The target is a metal-binding protein from Rhodobacterales: MTKTIDHCILICATCKGTGDANRMRAALAARVSKRFALRAVECMAGCDRPISVGLQGPGKTQYLFGEIETEADIEAISVFAQQYLTNETGWSKASDRPKELRNKTLARLPAPRSEGKL

The starting binder is a nanobody, numbered sequentially rather than by an antibody scheme: EVQLVESGGGVVQPGGSLRLSCAASGFTSSIGYGYWYRQAAGIERELIASIFRGDDTVYADSVKGRFTISRDNSENTMYLQMNSLRAEDTGLYYCVKRYFSSSYSGDYRDVWGQGTLVTVSS

Here is the predicted structure of the unmutated complex.
Amino acid sequence: MTKTIDHCILICATCKGTGDANRMRAALAARVSKRFALRAVECMAGCDRPISVGLQGPGKTQYLFGEIETEADIEAISVFAQQYLTNETGWSKASDRPKELRNKTLARLPAPRSEGKL
Amino acid sequence: EVQLVESGGGVVQPGGSLRLSCAASGFTSSIGYGYWYRQAAGIERELIASIFRGDDTVYADSVKGRFTISRDNSENTMYLQMNSLRAEDTGLYYCVKRYFSSSYSGDYRDVWGQGTLVTVSS
Repeated sequence: MTKTIDHCILICATCKGTGDANRMRAALAARVSKRFALRAVECMAGCDRPISVGLQGPGKTQYLFGEIETEADIEAISVFAQQYLTNETGWSKASDRPKELRNKTLARLPAPRSEGKL
Repeated sequence: EVQLVESGGGVVQPGGSLRLSCAASGFTSSIGYGYWYRQAAGIERELIASIFRGDDTVYADSVKGRFTISRDNSENTMYLQMNSLRAEDTGLYYCVKRYFSSSYSGDYRDVWGQGTLVTVSS
């Protein structure tokens, strides 16, 4: 597949505990490109809507989703991850994303700036 | 034993169309994730199209708008419709299916076809 890990998927280990986060991490690792590092992390402020899952890539818009629990949700994250990988900026309209994620977007943040640009 | 057999490759002029098929033998009605890869001489394999269990699709920028992945739910066959073909589309095209042990398992098995050759030349 790919030889370089340059993207990240973040899985909240706080809201439902590390066991649930590790199960989700394993399921997603089998379903997304090897270019994604999958990390169980502390709360990302999505605990009202567990489990929260974040996606990051170099120079790309960042996303945080909540209520990722079911098989359909895991597949939706996997679909979105592949869309995200092939999208140079990472930005997409909500209607272009899997329908299971339309009402589960907690945050969409602009790509980090590399220098003094504002 | 599970096998994938691609067909539909051939020689076509620029601007032409081809439809590739990927027939699975030894499978029942189970549907995993499906993929098409291509490989031109001297370069790495490129993932160009993906189809997920719920029929969501994702394409590489190089083929988006020109290629369409699909499948027949009543058959174990996946397709790649290739329109507006260009010389740079020349290569060996592979279908791949990934089967998961369960919904929450990290266990999976990839099955690869042997490839079908597409040549786009004037």

The site is mostly helical, spanning target A26 to R31 and target E69 to T86. The binder's CDR3 lies against target A30, R31 and E71, while CDR2 follows the helix bearing target E75, V79 and Q82. All structures and binding outcomes here are computed estimates, and none has been measured.

The first variant changes S to Y at position 50 and R to M at position 98, and its predicted interaction with the target suffers badly. In the parent, S50 only grazes target Q82, while R98 hydrogen-bonds to the backbone of target A30. Methionine's side chain cannot donate that bond, and tyrosine may crowd the interface.

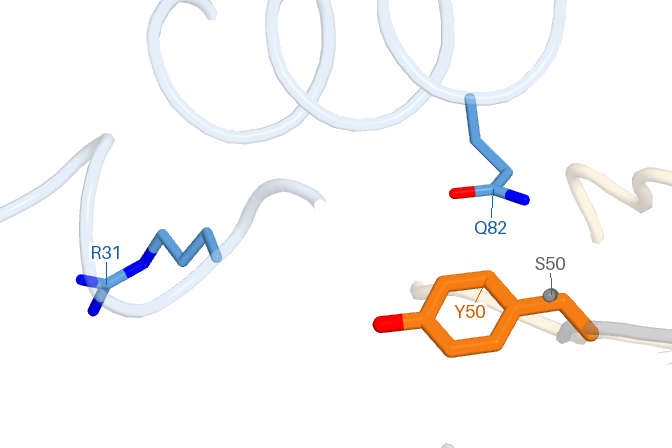
S to Y at position 50, overlaid on the parent's pose, with the old side chain gray, the new one orange, and target R31 and Q82 blue. Only one of the repeated predictions is pictured each time, with dashes for its possible hydrogen bonds; some don't hold up in repeat predictions, and the text doesn't count them.

If the binder takes V to I at position 58 and S to T at position 103, predicted binding falls steeply. Binder V58 rests on target Q82 and Q83, and binder S103 hydrogen-bonds to target R31 and E71. Each edit adds just one carbon, so the contacts do not readily explain so large a loss.

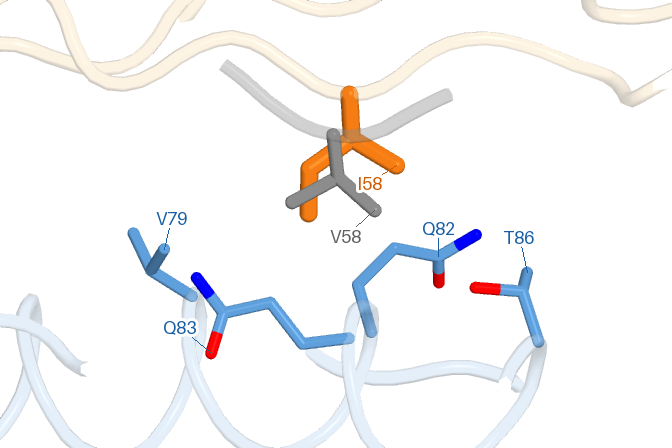
V to I at position 58, with target V79, Q82, Q83 and T86.

For F to W at position 52, D to E at 56, Y to F at 59 and S to T at 105, modelled binding suffers greatly. The parent's F52 lies across target S78, V79 and Q82, and its D56 also touches V79. Larger residues may fit poorly against this helix, but the variant has no reliable pose to confirm it.

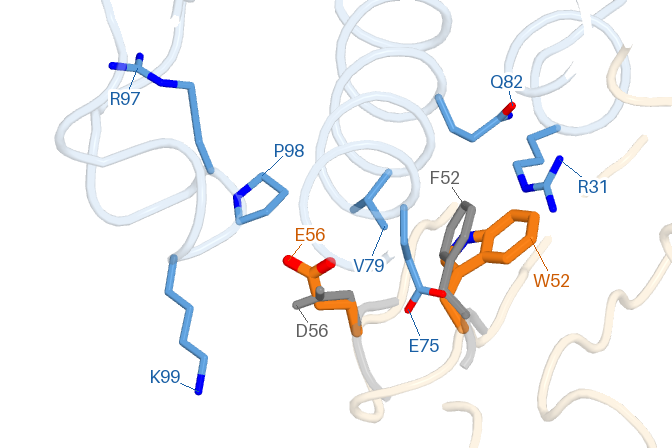
F to W at position 52 and D to E at 56, overlaid near target E75, V79 and Q82.

The variant with V to L at position 58, S to E at 102, S to Q at 103 and G to I at 106 is predicted to engage the target far less strongly than the parent. Binder S102 and S103 make backbone hydrogen bonds with target R31, and binder G106 skims target A26 and A30. Enlarging all three could distort the loop.

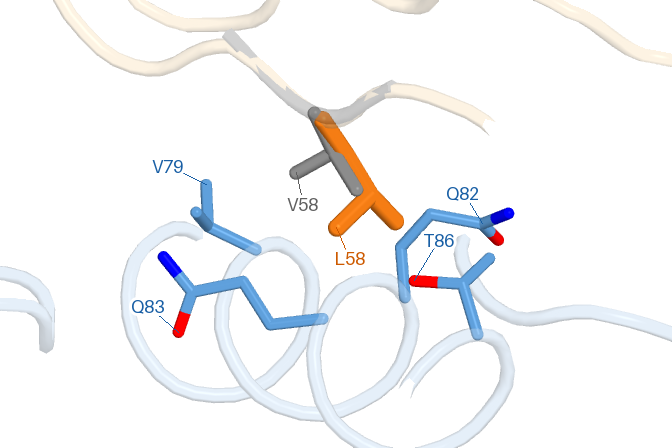
V to L at position 58, overlaid near target V79, Q82, Q83 and T86.

With F to Y at both positions 52 and 100, the binder appears in the model to bind much less tightly. The parent's F52 covers the helix around target V79, and its F100 leans on target A30 and R31. Each ring gains only a hydroxyl, suggesting that at least one lacks room or a partner for it.

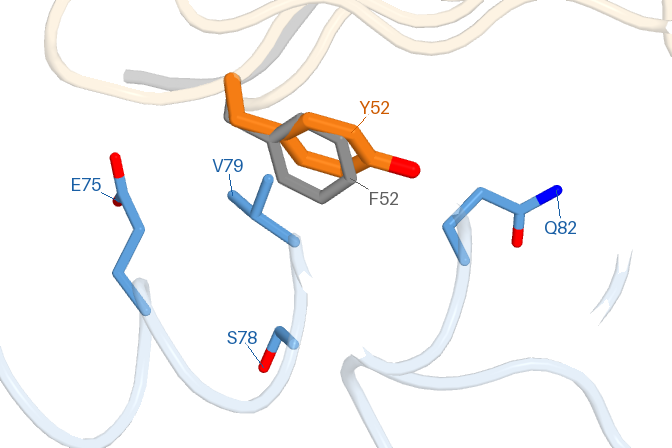
F to Y at position 52, overlaid near target E75, S78, V79 and Q82.

A variant combining F to W at position 52, Y to K at 104, S to F at 105 and Y to I at 108 is expected to bind far less avidly than the parent. Binder Y104 sits against target T70 and I74 and hydrogen-bonds to the backbone of target E69, while binder Y108 covers target A30. Removing both rings plausibly costs packing on either side of CDR3.

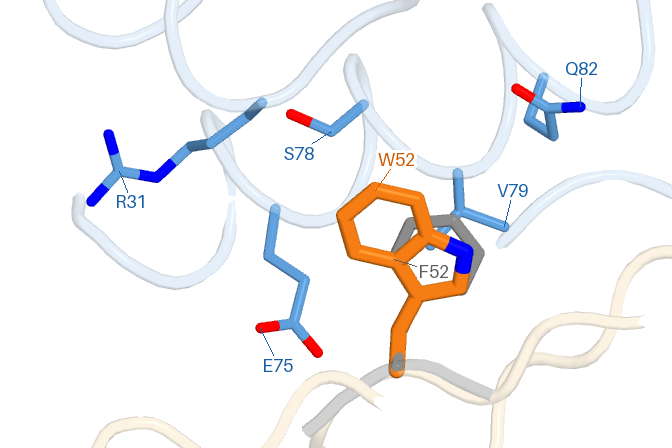
F to W at position 52, overlaid near target S78, V79 and Q82.

After S to L at position 102, S to I at 103, Y to P at 104 and S to R at 105, the predicted interaction suffers severely. All three of the parent's serines make backbone hydrogen bonds with target R31. Such bonds depend on loop shape, which four consecutive edits may well change.

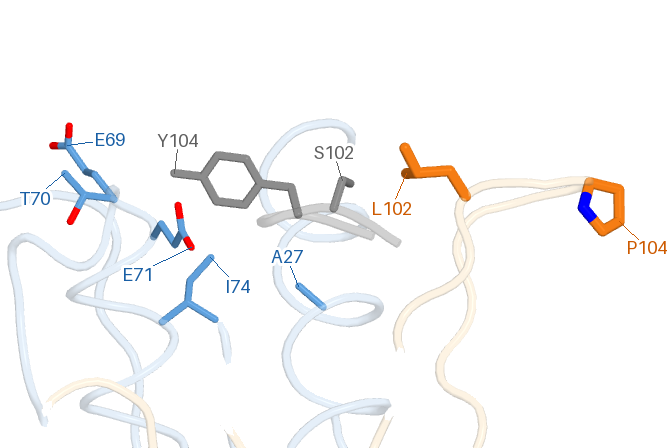
Y to P at position 104 and S to L at 102, overlaid near target E69, T70, E71 and I74.

If F to Y at position 100 and S to R at position 103 are applied, computed binding goes down, though less sharply than in the preceding variants. Arginine removes the binder hydroxyl next to target E71 but could in principle pair with that glutamate. No dependable pose shows such a pair, or how binder Y100 meets target A30 and R31.

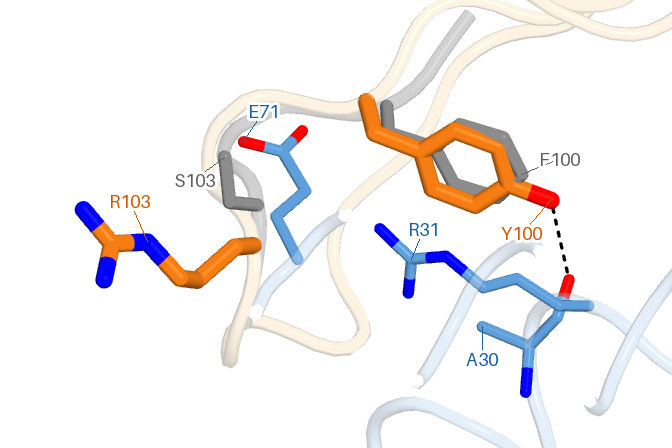
S to R at position 103 and F to Y at 100, with target A30, R31 and E71.

As for F to Y at position 52, S to W at 102, Y to T at 104 and Y to L at 108, predicted binding suffers heavily. The binder loses the rings of Y104, against target T70 and I74, and Y108, against target A30. Tryptophan also brings bulk that may disturb the backbone bond to target R31.

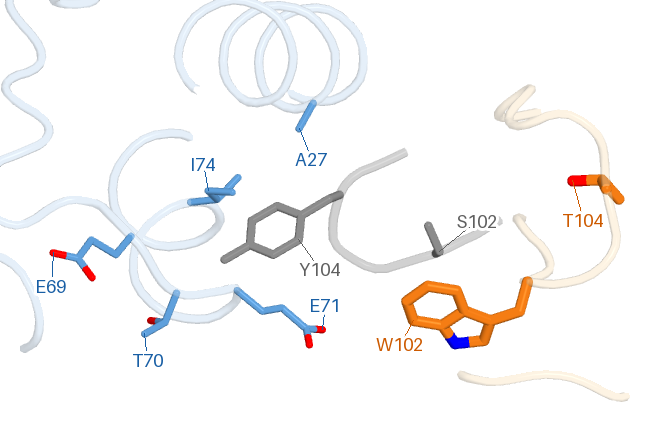
Y to T at position 104 and S to W at 102, overlaid near target E69, T70, E71 and I74.

The variant carrying F to I at position 52, R to K at 53, Y to T at 59 and D to W at 110 is modelled as engaging the target far less strongly. Binder Y59 and D110 have little or no target contact, whereas binder R53 forms salt bridges with target E71 and E75. Altering those bridges or losing the neighboring ring could matter, but the effects cannot be separated.

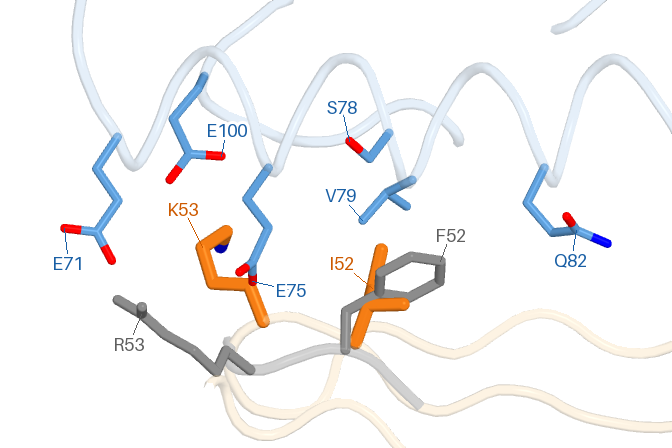
F to I at position 52 and R to K at 53, overlaid near target E71, E75, S78 and V79.

With R to S at position 53 and D to S at position 56, the binder is predicted to bind much more tightly. Binder S53 gives up both salt bridges but keeps the backbone hydrogen bond to target E75, and binder S56 still touches target V79. Elsewhere, binder Y104 gains packing against target M24 and A27, while binder Y33 loses contact with target E75. Smaller CDR2 side chains may let the interface settle better, and exposed salt bridges often contribute little. This variant becomes the parent.

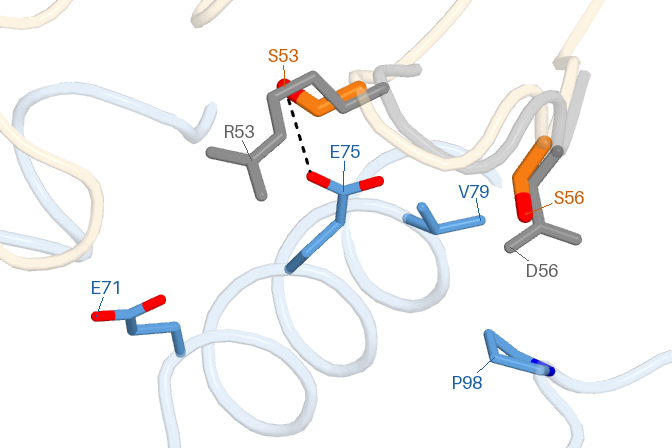
R to S at position 53 and D to S at 56, with target E71, E75, V79 and P98.

The variant with F to R at position 52 and S to K at position 53 is expected to bind far less avidly than this parent. Binder F52 had covered target E75, S78 and V79. Although target glutamates are close, two flexible cations apparently cannot replace a flat ring and its small neighbor.

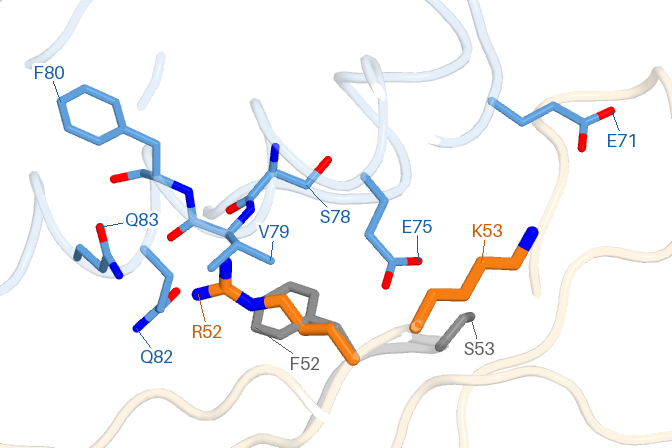
F to R at position 52 and S to K at 53, overlaid near target E71, E75, S78 and V79.

After R to G at position 98 and G to N at position 106, the modelled interaction suffers greatly. Glycine cannot supply the arginine's hydrogen bond to the backbone of target A30. Asparagine may also be too large where the loop passes target A26, A27 and A30.

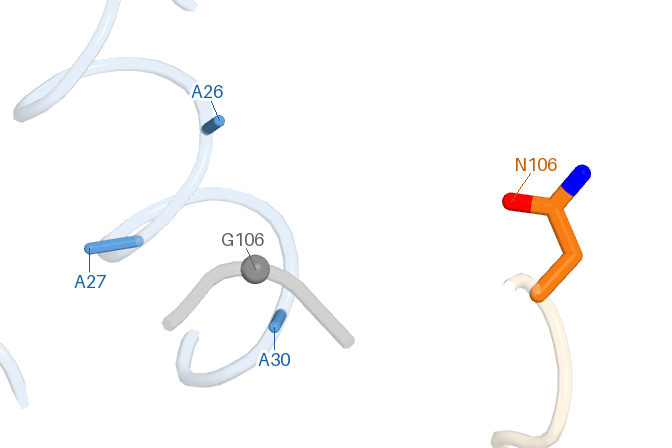
G to N at position 106, overlaid near target A26, A27 and A30.

If the binder takes I to K at position 31, S to D at 56, S to P at 103 and Y to F at 104, predicted binding goes up. Binder P103 loses serine's hydrogen bond to target E71 but still rests against it and keeps the backbone bond to target R31, so proline may steady the loop. Binder F104 retains target T70, E71 and I74 while releasing target R23, M24 and A27. Binder position 31 makes no lasting contact before or after, and the restored D56 still meets target V79. No single edit can be credited, and all four pass into the new parent.

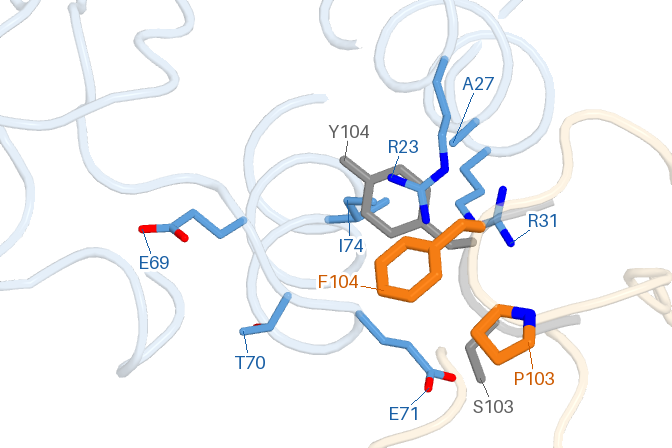
Y to F at position 104 and S to P at 103, with target R31, T70, E71 and I74.

For D to V at position 56 and S to F at position 105, computed binding suffers badly. Valine looks a reasonable partner for target V79, which the aspartate touched. Phenylalanine may disrupt the turn where binder S105 made a backbone bond with target R31, but the contacts leave the cause open.

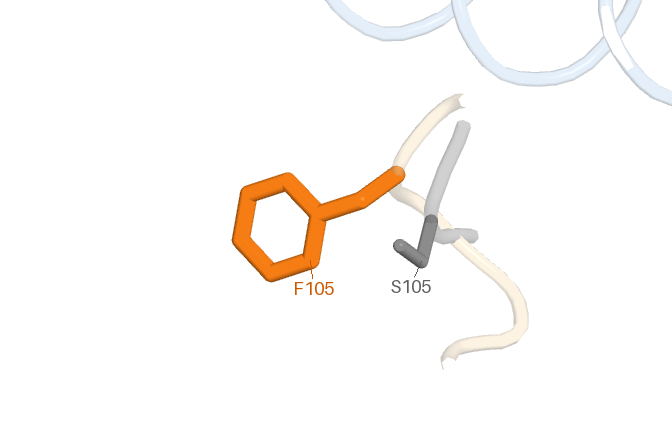
S to F at position 105, with no target residue close enough to be drawn.

The variant with Y to M at position 33, F to K at 52, F to E at 100 and F to W at 104 is predicted to engage the target far less strongly than the parent. Binder Y33 and F100 both lay against target R31, and aromatic faces suit arginine. Losing them, along with the ring over target V79, probably strips away much of the packing.

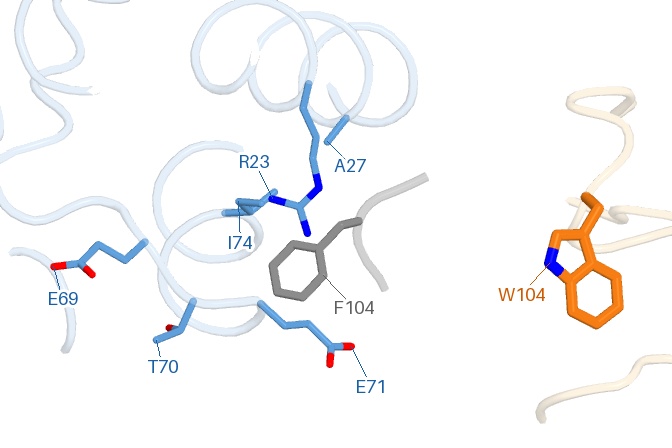
F to W at position 104, overlaid near target A27, T70, E71 and I74.

A variant with F to R at position 52, F to W at 100, S to Q at 105 and G to H at 106 is expected to bind far less avidly than the parent. It puts a charge where a ring met target V79 and enlarges three residues that contacted target A30 or R31. Lost packing and crowding are both plausible.

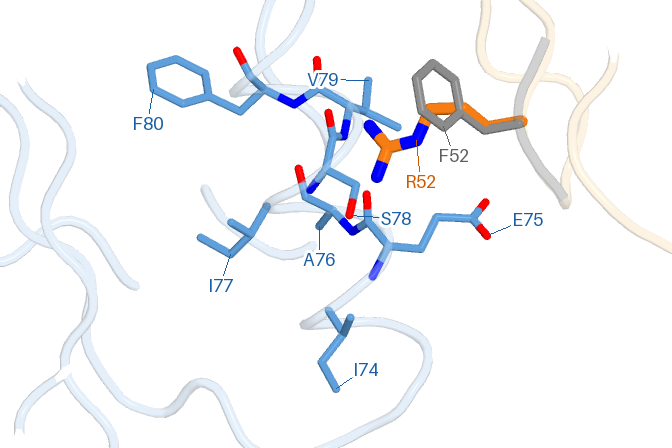
F to R at position 52, overlaid near target E75, S78 and V79.

The best design carries I to K at position 31, R to S at 53, S to P at 103 and Y to F at 104. Its interface is confidently modelled, and its predicted binding is far better than the starting binder's.

Its sequence is: EVQLVESGGGVVQPGGSLRLSCAASGFTSSKGYGYWYRQAAGIERELIASIFSGDDTVYADSVKGRFTISRDNSENTMYLQMNSLRAEDTGLYYCVKRYFSSPFSGDYRDVWGQGTLVTVSS

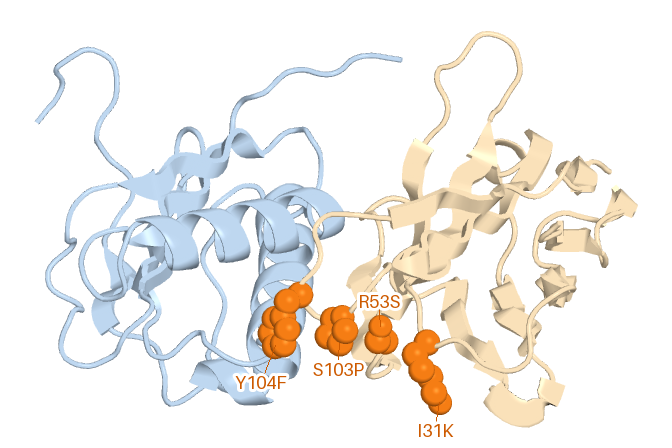
The final complex, with the target pale blue, the binder pale orange and side chains that differ from the start as orange spheres.

The predictions favor aromatic packing on both parts of the site: binder Y33, F100 and Y108 around target A30 and R31, binder F104 against target T70, E71 and I74, and binder F52 across target E75, S78 and V79. They favor keeping binder R98 for its bond to the backbone of target A30, and binder V58 against target Q82 and Q83. Compact residues suit the other backbone hydrogen bonds, with binder S53 and G54 at target E75 and binder S102, P103 and S105 at target R31. Binder position 56 accepts serine or aspartate.

The predictions argue against replacing binder F52 or F100, enlarging binder S102, S105 or G106, and adding positive residues simply because target E71 and E75 are acidic. Every variant combines edits, so these preferences are inferred from combinations rather than established one position at a time.